# Interface edits in a minibinder against a DUF2007 domain-containing protein

The binder covers a patch of β-strands, with an adjoining helix and loops, on a DUF2007 domain-containing protein from Acidimicrobiales. It is an 89-residue minibinder that meets this surface through its third and fourth helices and the loop between them.

Target sequence: MGWFARRKAAGVEHEEHEEPVVIDLGLQKGFEVEYQVSRLHELGLEVFLLAQSENPRLGDLFPKHCRLYVPPADVPRVRAELEAVGLL

Starting binder sequence: SEEELLKILVSIALKLRSGEMSAKEVAEEIRRILKEFTGGKLSEEQYVDIADWALDVMRDGEVESEEELREVLRQFIRYVILIMLRANA

Modelled complex:
Amino acid sequence: MGWFARRKAAGVEHEEHEEPVVIDLGLQKGFEVEYQVSRLHELGLEVFLLAQSENPRLGDLFPKHCRLYVPPADVPRVRAELEAVGLL
Amino acid sequence: SEEELLKILVSIALKLRSGEMSAKEVAEEIRRILKEFTGGKLSEEQYVDIADWALDVMRDGEVESEEELREVLRQFIRYVILIMLRANA
């Protein structure tokens, strides 16, 4: 069950939007990060991968600056998974 | 279509950054647009949460230009599609 569904299931209404935590992965090959993000989603960890090109003219041939938007409650688990595979 | 949604979201992001639209106005408009894009198939709380994350992306200081906004918001739209597919699976 993802973060969006878990907030409702947890019951208590928040008065203010809870901002995601951003984990900076640095320059990464997109397919490696995308594979790990897919695995995180399979574990119920609803992260959003934001991949920015360093130079738009170079397109997808080069690594991108990758950052993950992570629900605050999931940060310890996400960090642990990323460290286990060498992305942190 | 995905490209039409992208044009709308980029336009909204630029209005947010220029101050033409407030964060509250942007979040409300994004919820309306996402409901139309997804056919109303998610819960109201999901639309609130997804729209709030869209707002966070639009305000991300590391995303500066319209071209960068387009790149990032395209990725966000695809993430929303993934959420829909899992919710309906």
């Amino acid at each position: 069950m993802g973060w969006f569904a878990r907030r409702k299931a947890a019951g208590v209404e928040h008065e203010e939007h809870e901002e995601p935590v951003v984990i900076d992965l640095g320059l990464q090959k997109g397919f490696e990060v995308e594979y790990q993000v897919s695995r995180l989603h399979e574990l119920g960890l609803e992260v959003f991968l934001l991949a920015q090109s360093e130079n738009p003219r170079l397109g997808d041939l080069f690594p991108k600056h990758c950052r993950l938007y992570v629900p605050p409650a999931d940060v310890p688990r996400v960090r642990a998974e990323l460290e286990a595979v060498g992305l942190l | 279509s995905e490209e039409e949604l992208l044009k709308i979201l980029v336009s909204i992001a630029l209005k947010l950054r220029s101050g033409e639209m407030s964060a509250k106005e942007v979040a409300e408009e994004i919820r309306r647009i996402l409901k139309e894009f997804t056919g109303g198939k998610l819960s109201e709380e999901q639309y609130v949460d997804i729209a709030d994350w869209a707002l966070d992306v639009m305000r991300d200081g590391e995303v500066e230009s319209e071209e960068e906004l387009r790149e990032v918001l395209r990725q966000f739209i695809r993430y929303v599609i993934l959420i829909m597919l899992r919710a309906n699976a």

All structures and changes in binding described here are computed, not measured. Each design is made from and compared with the incumbent, the best binder so far, which is initially the starting sequence. Edited positions always belong to the binder.

## Design 1: L to S at position 82

The variant with L to S at position 82 is predicted to bind far less tightly than the incumbent. Binder L82, in helix 4, only grazes target H41, a contact too slight to explain why the variant has no reliable placement.

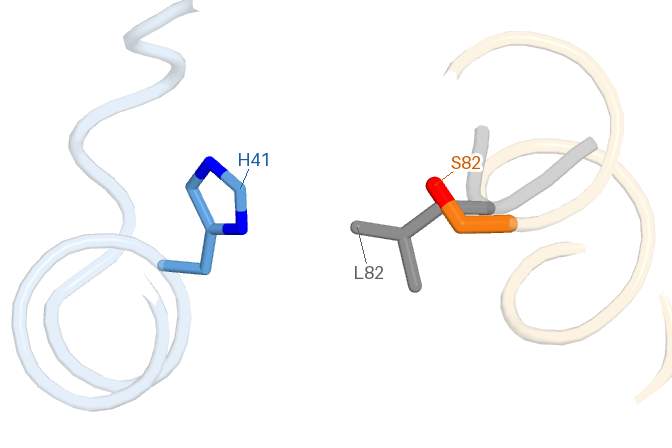
L to S at position 82, overlaid on the incumbent's pose near target H41, with the old side chain gray, the new one orange and target residues blue. Throughout, dashed lines are the polar contacts of just the one model drawn; a bond that most other predictions lack is treated as absent in the text.

## Design 2: E to P at position 62

For E to P at position 62, the computed outcome is much looser binding. Binder E62, in the loop, hydrogen-bonds through its backbone to target Q52 and rests against target R67. The variant's pose is uncertain, but proline removes an acid beside that arginine and may restrict the loop's shape.

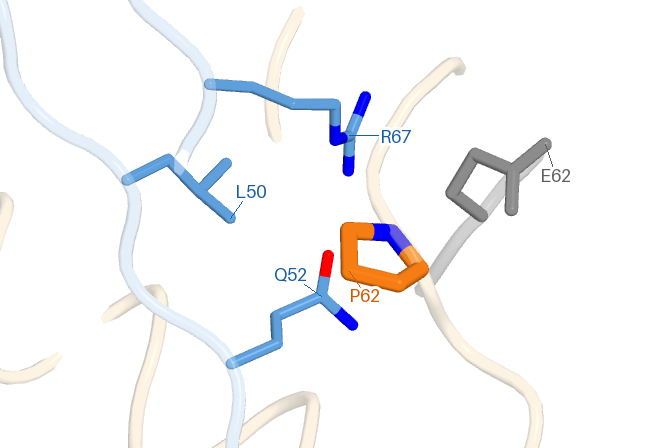
E to P at position 62, overlaid near target L50, Q52 and R67.

## Design 3: E to A at position 45 and D to E at position 52

The binder bearing E to A at position 45 and D to E at position 52 is expected to engage the target far less tightly. In the incumbent's helix 3, E45 lies against target K8 and D52 hydrogen-bonds to target H17. No dependable pose emerges, and the effects of removing one acid and lengthening the other cannot be separated.

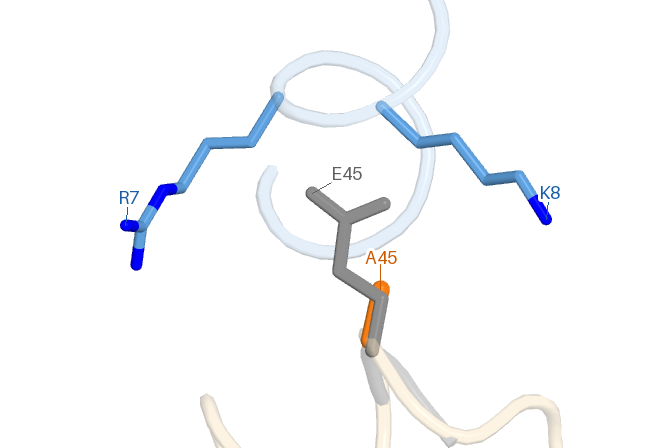
E to A at position 45, overlaid near target R7 and K8.

## Design 4: I to W at position 50 and R to N at position 86

Should I to W at position 50 and R to N at position 86 be adopted, the predicted hold weakens greatly. Binder I50 touches target F4, while binder R86 hydrogen-bonds to target H41 and forms a salt bridge with target E46. The new complex is unresolved; either tryptophan's bulk or the lost positive charge could be responsible.

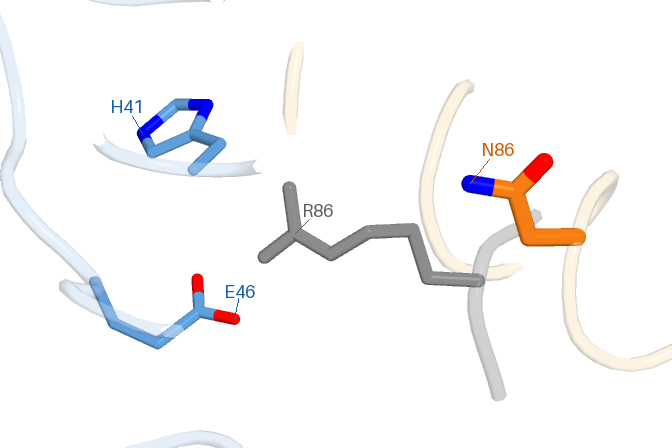
R to N at position 86, overlaid near target H41 and E46.

## Design 5: D to S at position 52

For D to S at position 52, predicted binding deteriorates sharply. Binder D52 leans on and hydrogen-bonds to target H17. The shorter, neutral serine may not sustain that interaction in this sequence, though there is no trustworthy pose to check.

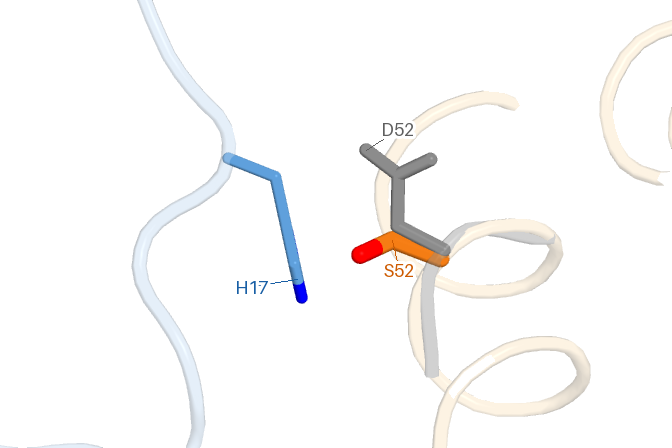
D to S at position 52, overlaid near target H17.

## Design 6: E to K at position 45

Once E to K at position 45 is made, the binder is expected to grip far more loosely. The edit reverses a charge beside target K8, part of a basic stretch with R6 and R7. Repulsion is plausible, although the variant's placement is doubtful.

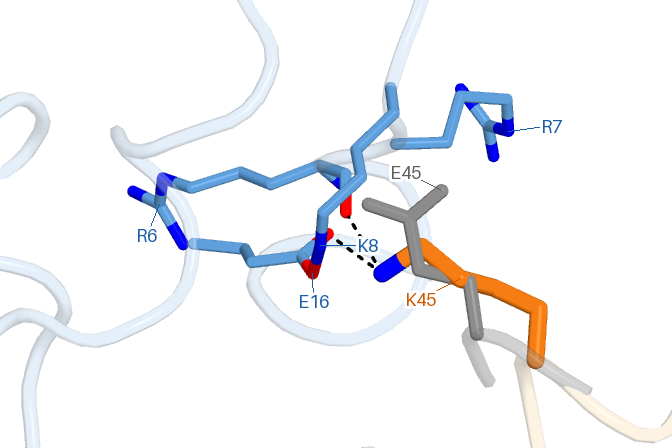
E to K at position 45, with target R6, R7, K8 and E16.

## Design 7: Q to Y at position 75

The variant with Q to Y at position 75 is predicted to bind much less tightly. Binder Q75, in helix 4, lies against target F48 and A51 and hydrogen-bonds to the latter's backbone. A rigid ring probably cannot replace the slender amide along this strand, but the new contacts are undetermined.

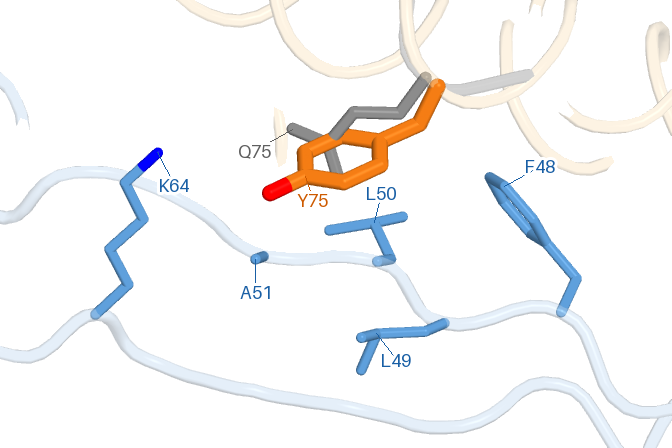
Q to Y at position 75, overlaid near target F48, L49, L50, A51 and K64.

## Design 8: Q to V at position 75 and Y to N at position 79

For Q to V at position 75 with Y to N at position 79, the computed outcome is a far looser complex of uncertain geometry. Binder Y79 contacts target F4, H41, V47 and F48 and hydrogen-bonds to the backbone of target E46. Asparagine lacks that reach, and valine cannot reproduce the bond to target A51, so either edit may contribute.

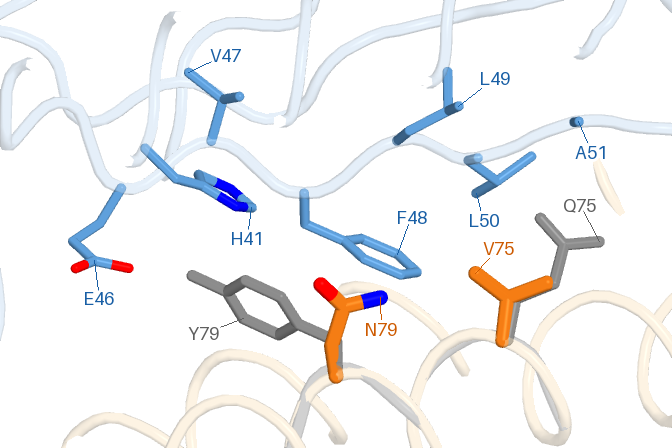
Q to V at position 75 and Y to N at position 79, overlaid near target H41 and E46 through A51.

## Design 9: D to I at position 60

The binder bearing D to I at position 60 is expected to engage the target much more weakly. Binder D60, in the loop, forms a salt bridge with target R67 and a hydrogen bond with target Y69. Isoleucine's side chain can make neither, which may explain the absence of a convincing pose.

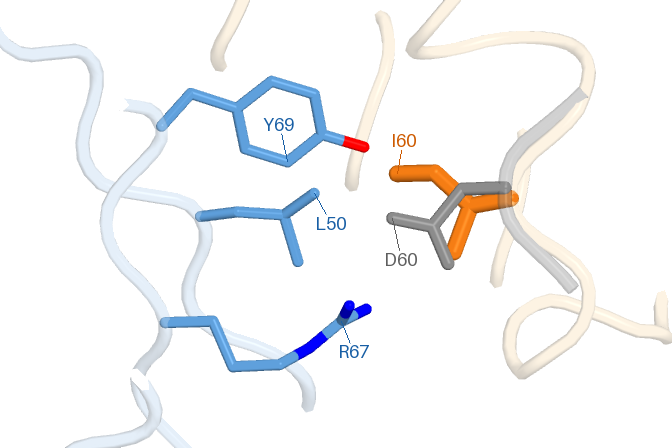
D to I at position 60, overlaid near target L50, R67 and Y69.

## Design 10: Q to F at position 46

Should Q to F at position 46 be adopted, the modelled hold is far weaker. Binder Q46, in helix 3, sits against target F4. A second aromatic ring might seem to suit that neighbour, yet the variant cannot be placed reliably, and the contacts do not explain why.

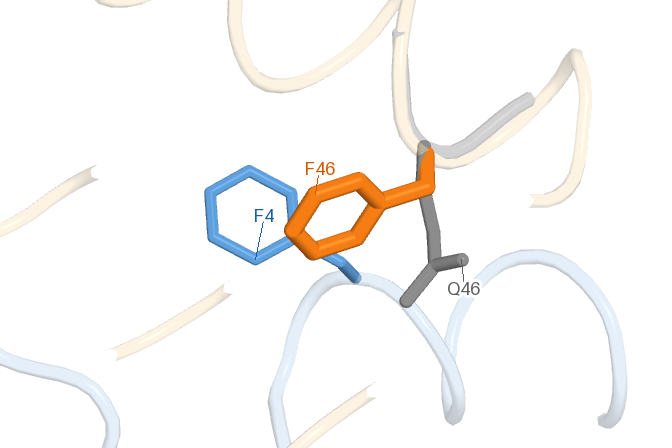
Q to F at position 46, overlaid near target F4.

## Design 11: D to A at position 56

For D to A at position 56, predicted binding improves, and this design becomes the incumbent. Binder D56, in helix 3, touches target H17 and P20 and hydrogen-bonds to the histidine, but lies close to the like charge of target E19. Alanine gives up H17, keeps P20 and gains target Y69. Relief of repulsion and a small nonpolar contact probably outweigh the lost bond and some lost packing along binder helix 4.

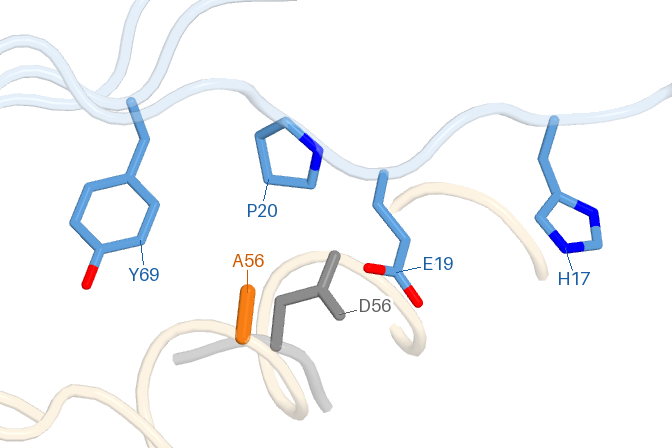
D to A at position 56, with target H17, E19, P20 and Y69.

## Design 12: Q to Y at position 75

Once Q to Y at position 75 is made in the new incumbent, the expected grip is again far looser, with no credible pose. Binder Q75 still touches target F48 and bonds to the backbone of target A51 in the incumbent. The repeated result suggests that this strand suits an amide better than a bulky ring.

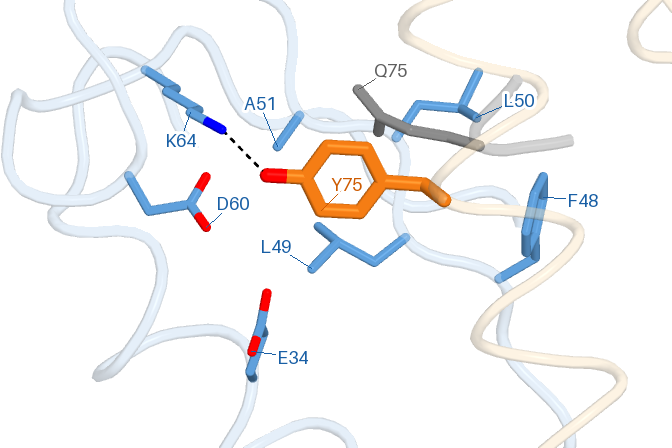
Q to Y at position 75, with target residues including F48, L49, L50 and A51.

## Design 13: V to S at position 63

The variant with V to S at position 63 is predicted to bind far less tightly. Binder V63 only brushes target Q52 and R67, and serine makes no lasting contact. Although some contacts form elsewhere, binder E62 loses its backbone bond to target Q52, and binder A56 leaves target Y69. Valine may therefore help shape the loop for its neighbours.

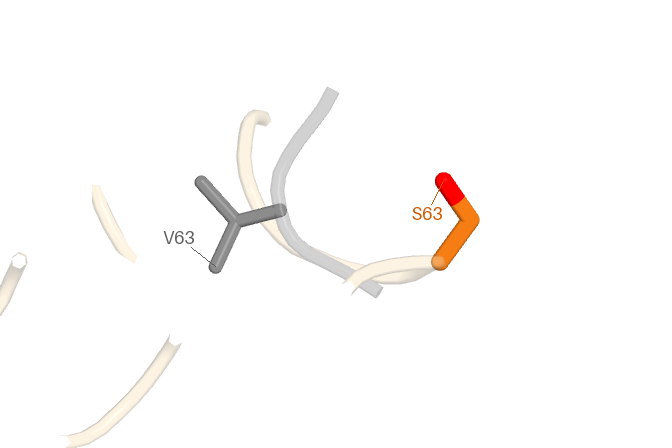
V to S at position 63, with the old binder overlaid on the new pose and no target residue near enough to draw.

## Design 14: D to S at position 52 and E to P at position 62

For D to S at position 52 with E to P at position 62, the computed outcome is much looser binding. Binder S52 touches target H17 without the former hydrogen bond. Binder P62 keeps the backbone bond to target Q52 and the contact with target R67, but binder D60 loses its salt bridge to R67 and its bond to target Y69. A distorted loop is plausible, though this design alone cannot separate the edits.

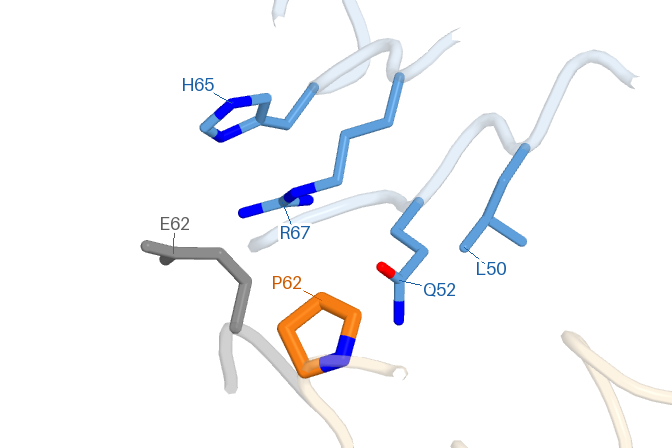
E to P at position 62, with target L50, Q52, H65 and R67.

## Design 15: E to D at position 45

The binder bearing E to D at position 45 is expected to engage the target about as tightly as the incumbent, which stays in place. A glancing contact with target K8 gives way to one with target R6. Given the earlier alanine and lysine variants, negative charge seems to matter more here than length.

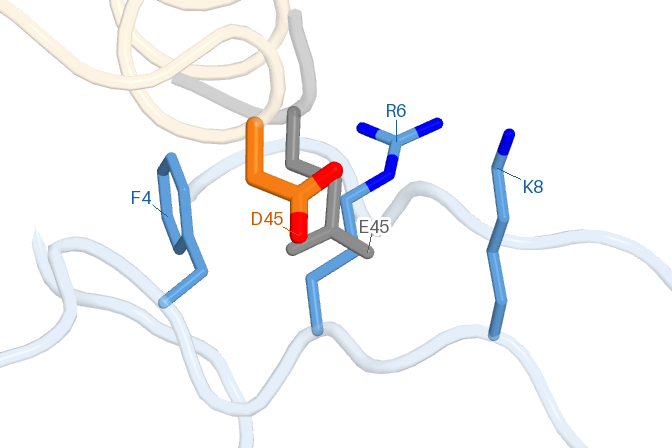
E to D at position 45, with target F4, R6 and K8.

## Design 16: D to S at position 52

Should D to S at position 52 be adopted now, the predicted hold is far tighter, and this design becomes the incumbent. Serine stays against target H17 and trades the hydrogen bond to it for one to the backbone of target E18. Binder A56 gains a backbone bond to target Y69, and binder V72 meets target F48 and Q52.

Design 5 differs only in having aspartate at position 56, so the benefit depends on the edit there, perhaps because two small, neutral residues let helix 3 settle beside the target's acidic loop. The comparison also points to proline as the liability in design 14.

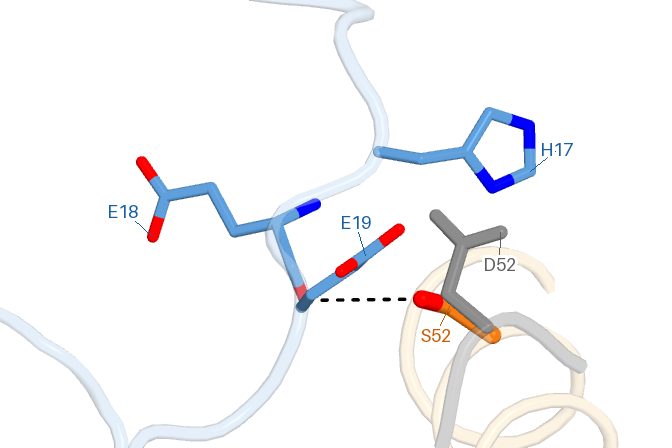
D to S at position 52, with target H17, E18 and E19.

## Design 17: D to R at position 49 and L to S at position 82

For D to R at position 49 with L to S at position 82, predicted binding improves, and both edits are carried forward. Binder D49, in helix 3, rests on target W3 and F4, whereas arginine lightly touches target E46. Binder S82 grazes target H41, where the incumbent's leucine has no steady contact, and binder V48 and S52 lose their packing against target H17. Attraction between arginine and E46 may help, but neither edit can be credited alone. The contacts do not explain why S82 is tolerated here and not in design 1.

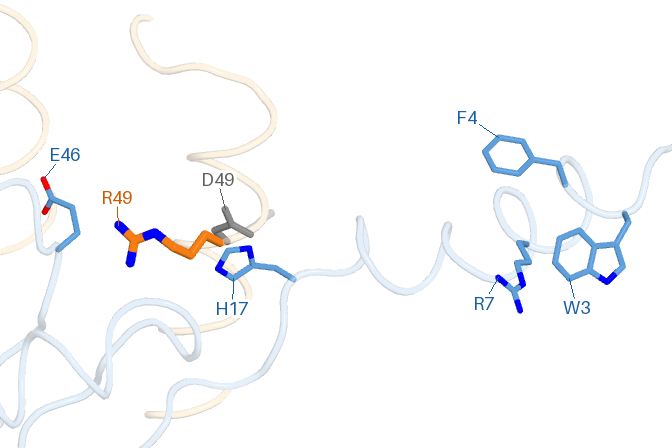
D to R at position 49, with target W3, F4, R7, H17 and E46.

## Design 18: Y to N at position 79

Once Y to N at position 79 is made, the binder is expected to grip far more loosely. Tyrosine spans target H41, E46, V47 and F48 and bonds to the E46 backbone, while asparagine retains only F48. The site appears to need a long aromatic side chain with a polar tip.

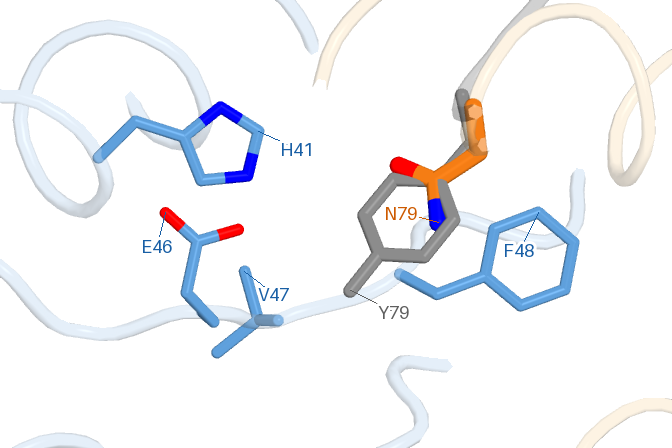
Y to N at position 79, with target H41, E46, V47 and F48.

## Design 19: V to F at position 57 and D to V at position 60

The variant with V to F at position 57 and D to V at position 60 is predicted to bind much less tightly. Binder F57 meets target F48 and Y69, as V57 does, but binder V60 loses the polar links to target R67 and Y69. The backbone bonds from binder A56 and E62 to the target also disappear. Loss of the acid is the likelier cause, in line with design 9, although the larger ring may contribute.

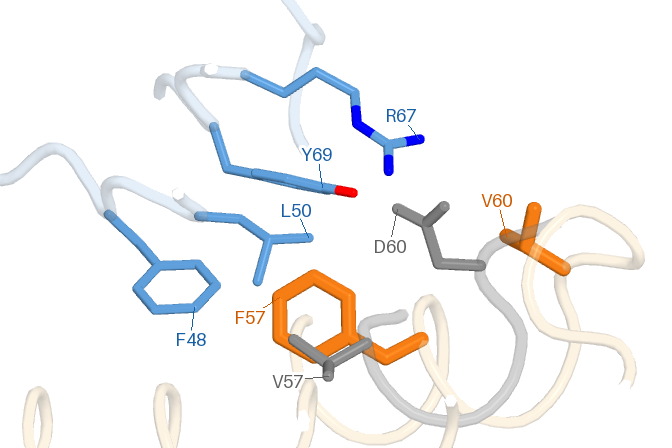
V to F at position 57 and D to V at position 60, with target F48, L50, R67 and Y69.

## The final design and the target's preferences

Design 17 is the best overall, with far better predicted binding than the start and a confidently modelled interface. It carries D to R at position 49, D to S at position 52, D to A at position 56 and L to S at position 82.

Final binder sequence: SEEELLKILVSIALKLRSGEMSAKEVAEEIRRILKEFTGGKLSEEQYVRIASWALAVMRDGEVESEEELREVLRQFIRYVISIMLRANA

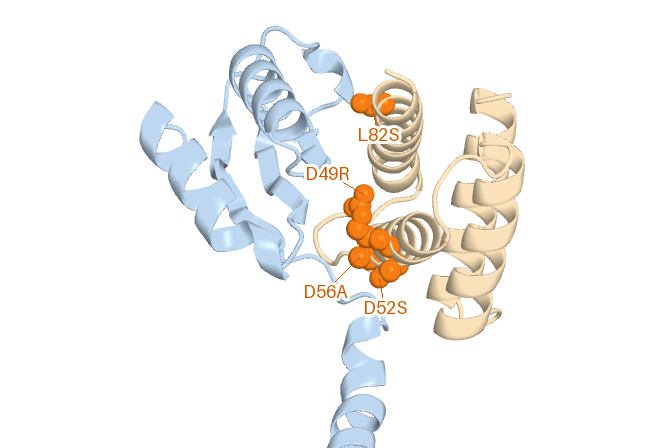
The final complex, with the target pale blue, the binder pale orange and side chains that differ from the start as orange spheres.

The predictions favor a nonpolar core, with binder W53, V57, V72 and F76 covering target F48 and its neighbours L50 and Y69. Around it, they favor specific polar anchors: an acid at position 60 for target R67 and Y69, glutamine at 75 for the backbone of target A51, and tyrosine at 79 for the backbone of target E46. Binder E62, E71 and R86 complete the rim at target Q52, S53 and E46, respectively.

Facing the target loop from H17 to P20, the predictions favor small, neutral residues: alanine at 56 and, only alongside it, serine at 52. They also favor keeping an acid at 45, and support arginine at 49 and serine at 82 only as a pair. They disfavor an acid near target E19, lysine at 45, phenylalanine at 46, tyrosine at 75, a short side chain at 79, and loop edits that put a nonpolar residue at 60, proline at 62 or serine at 63.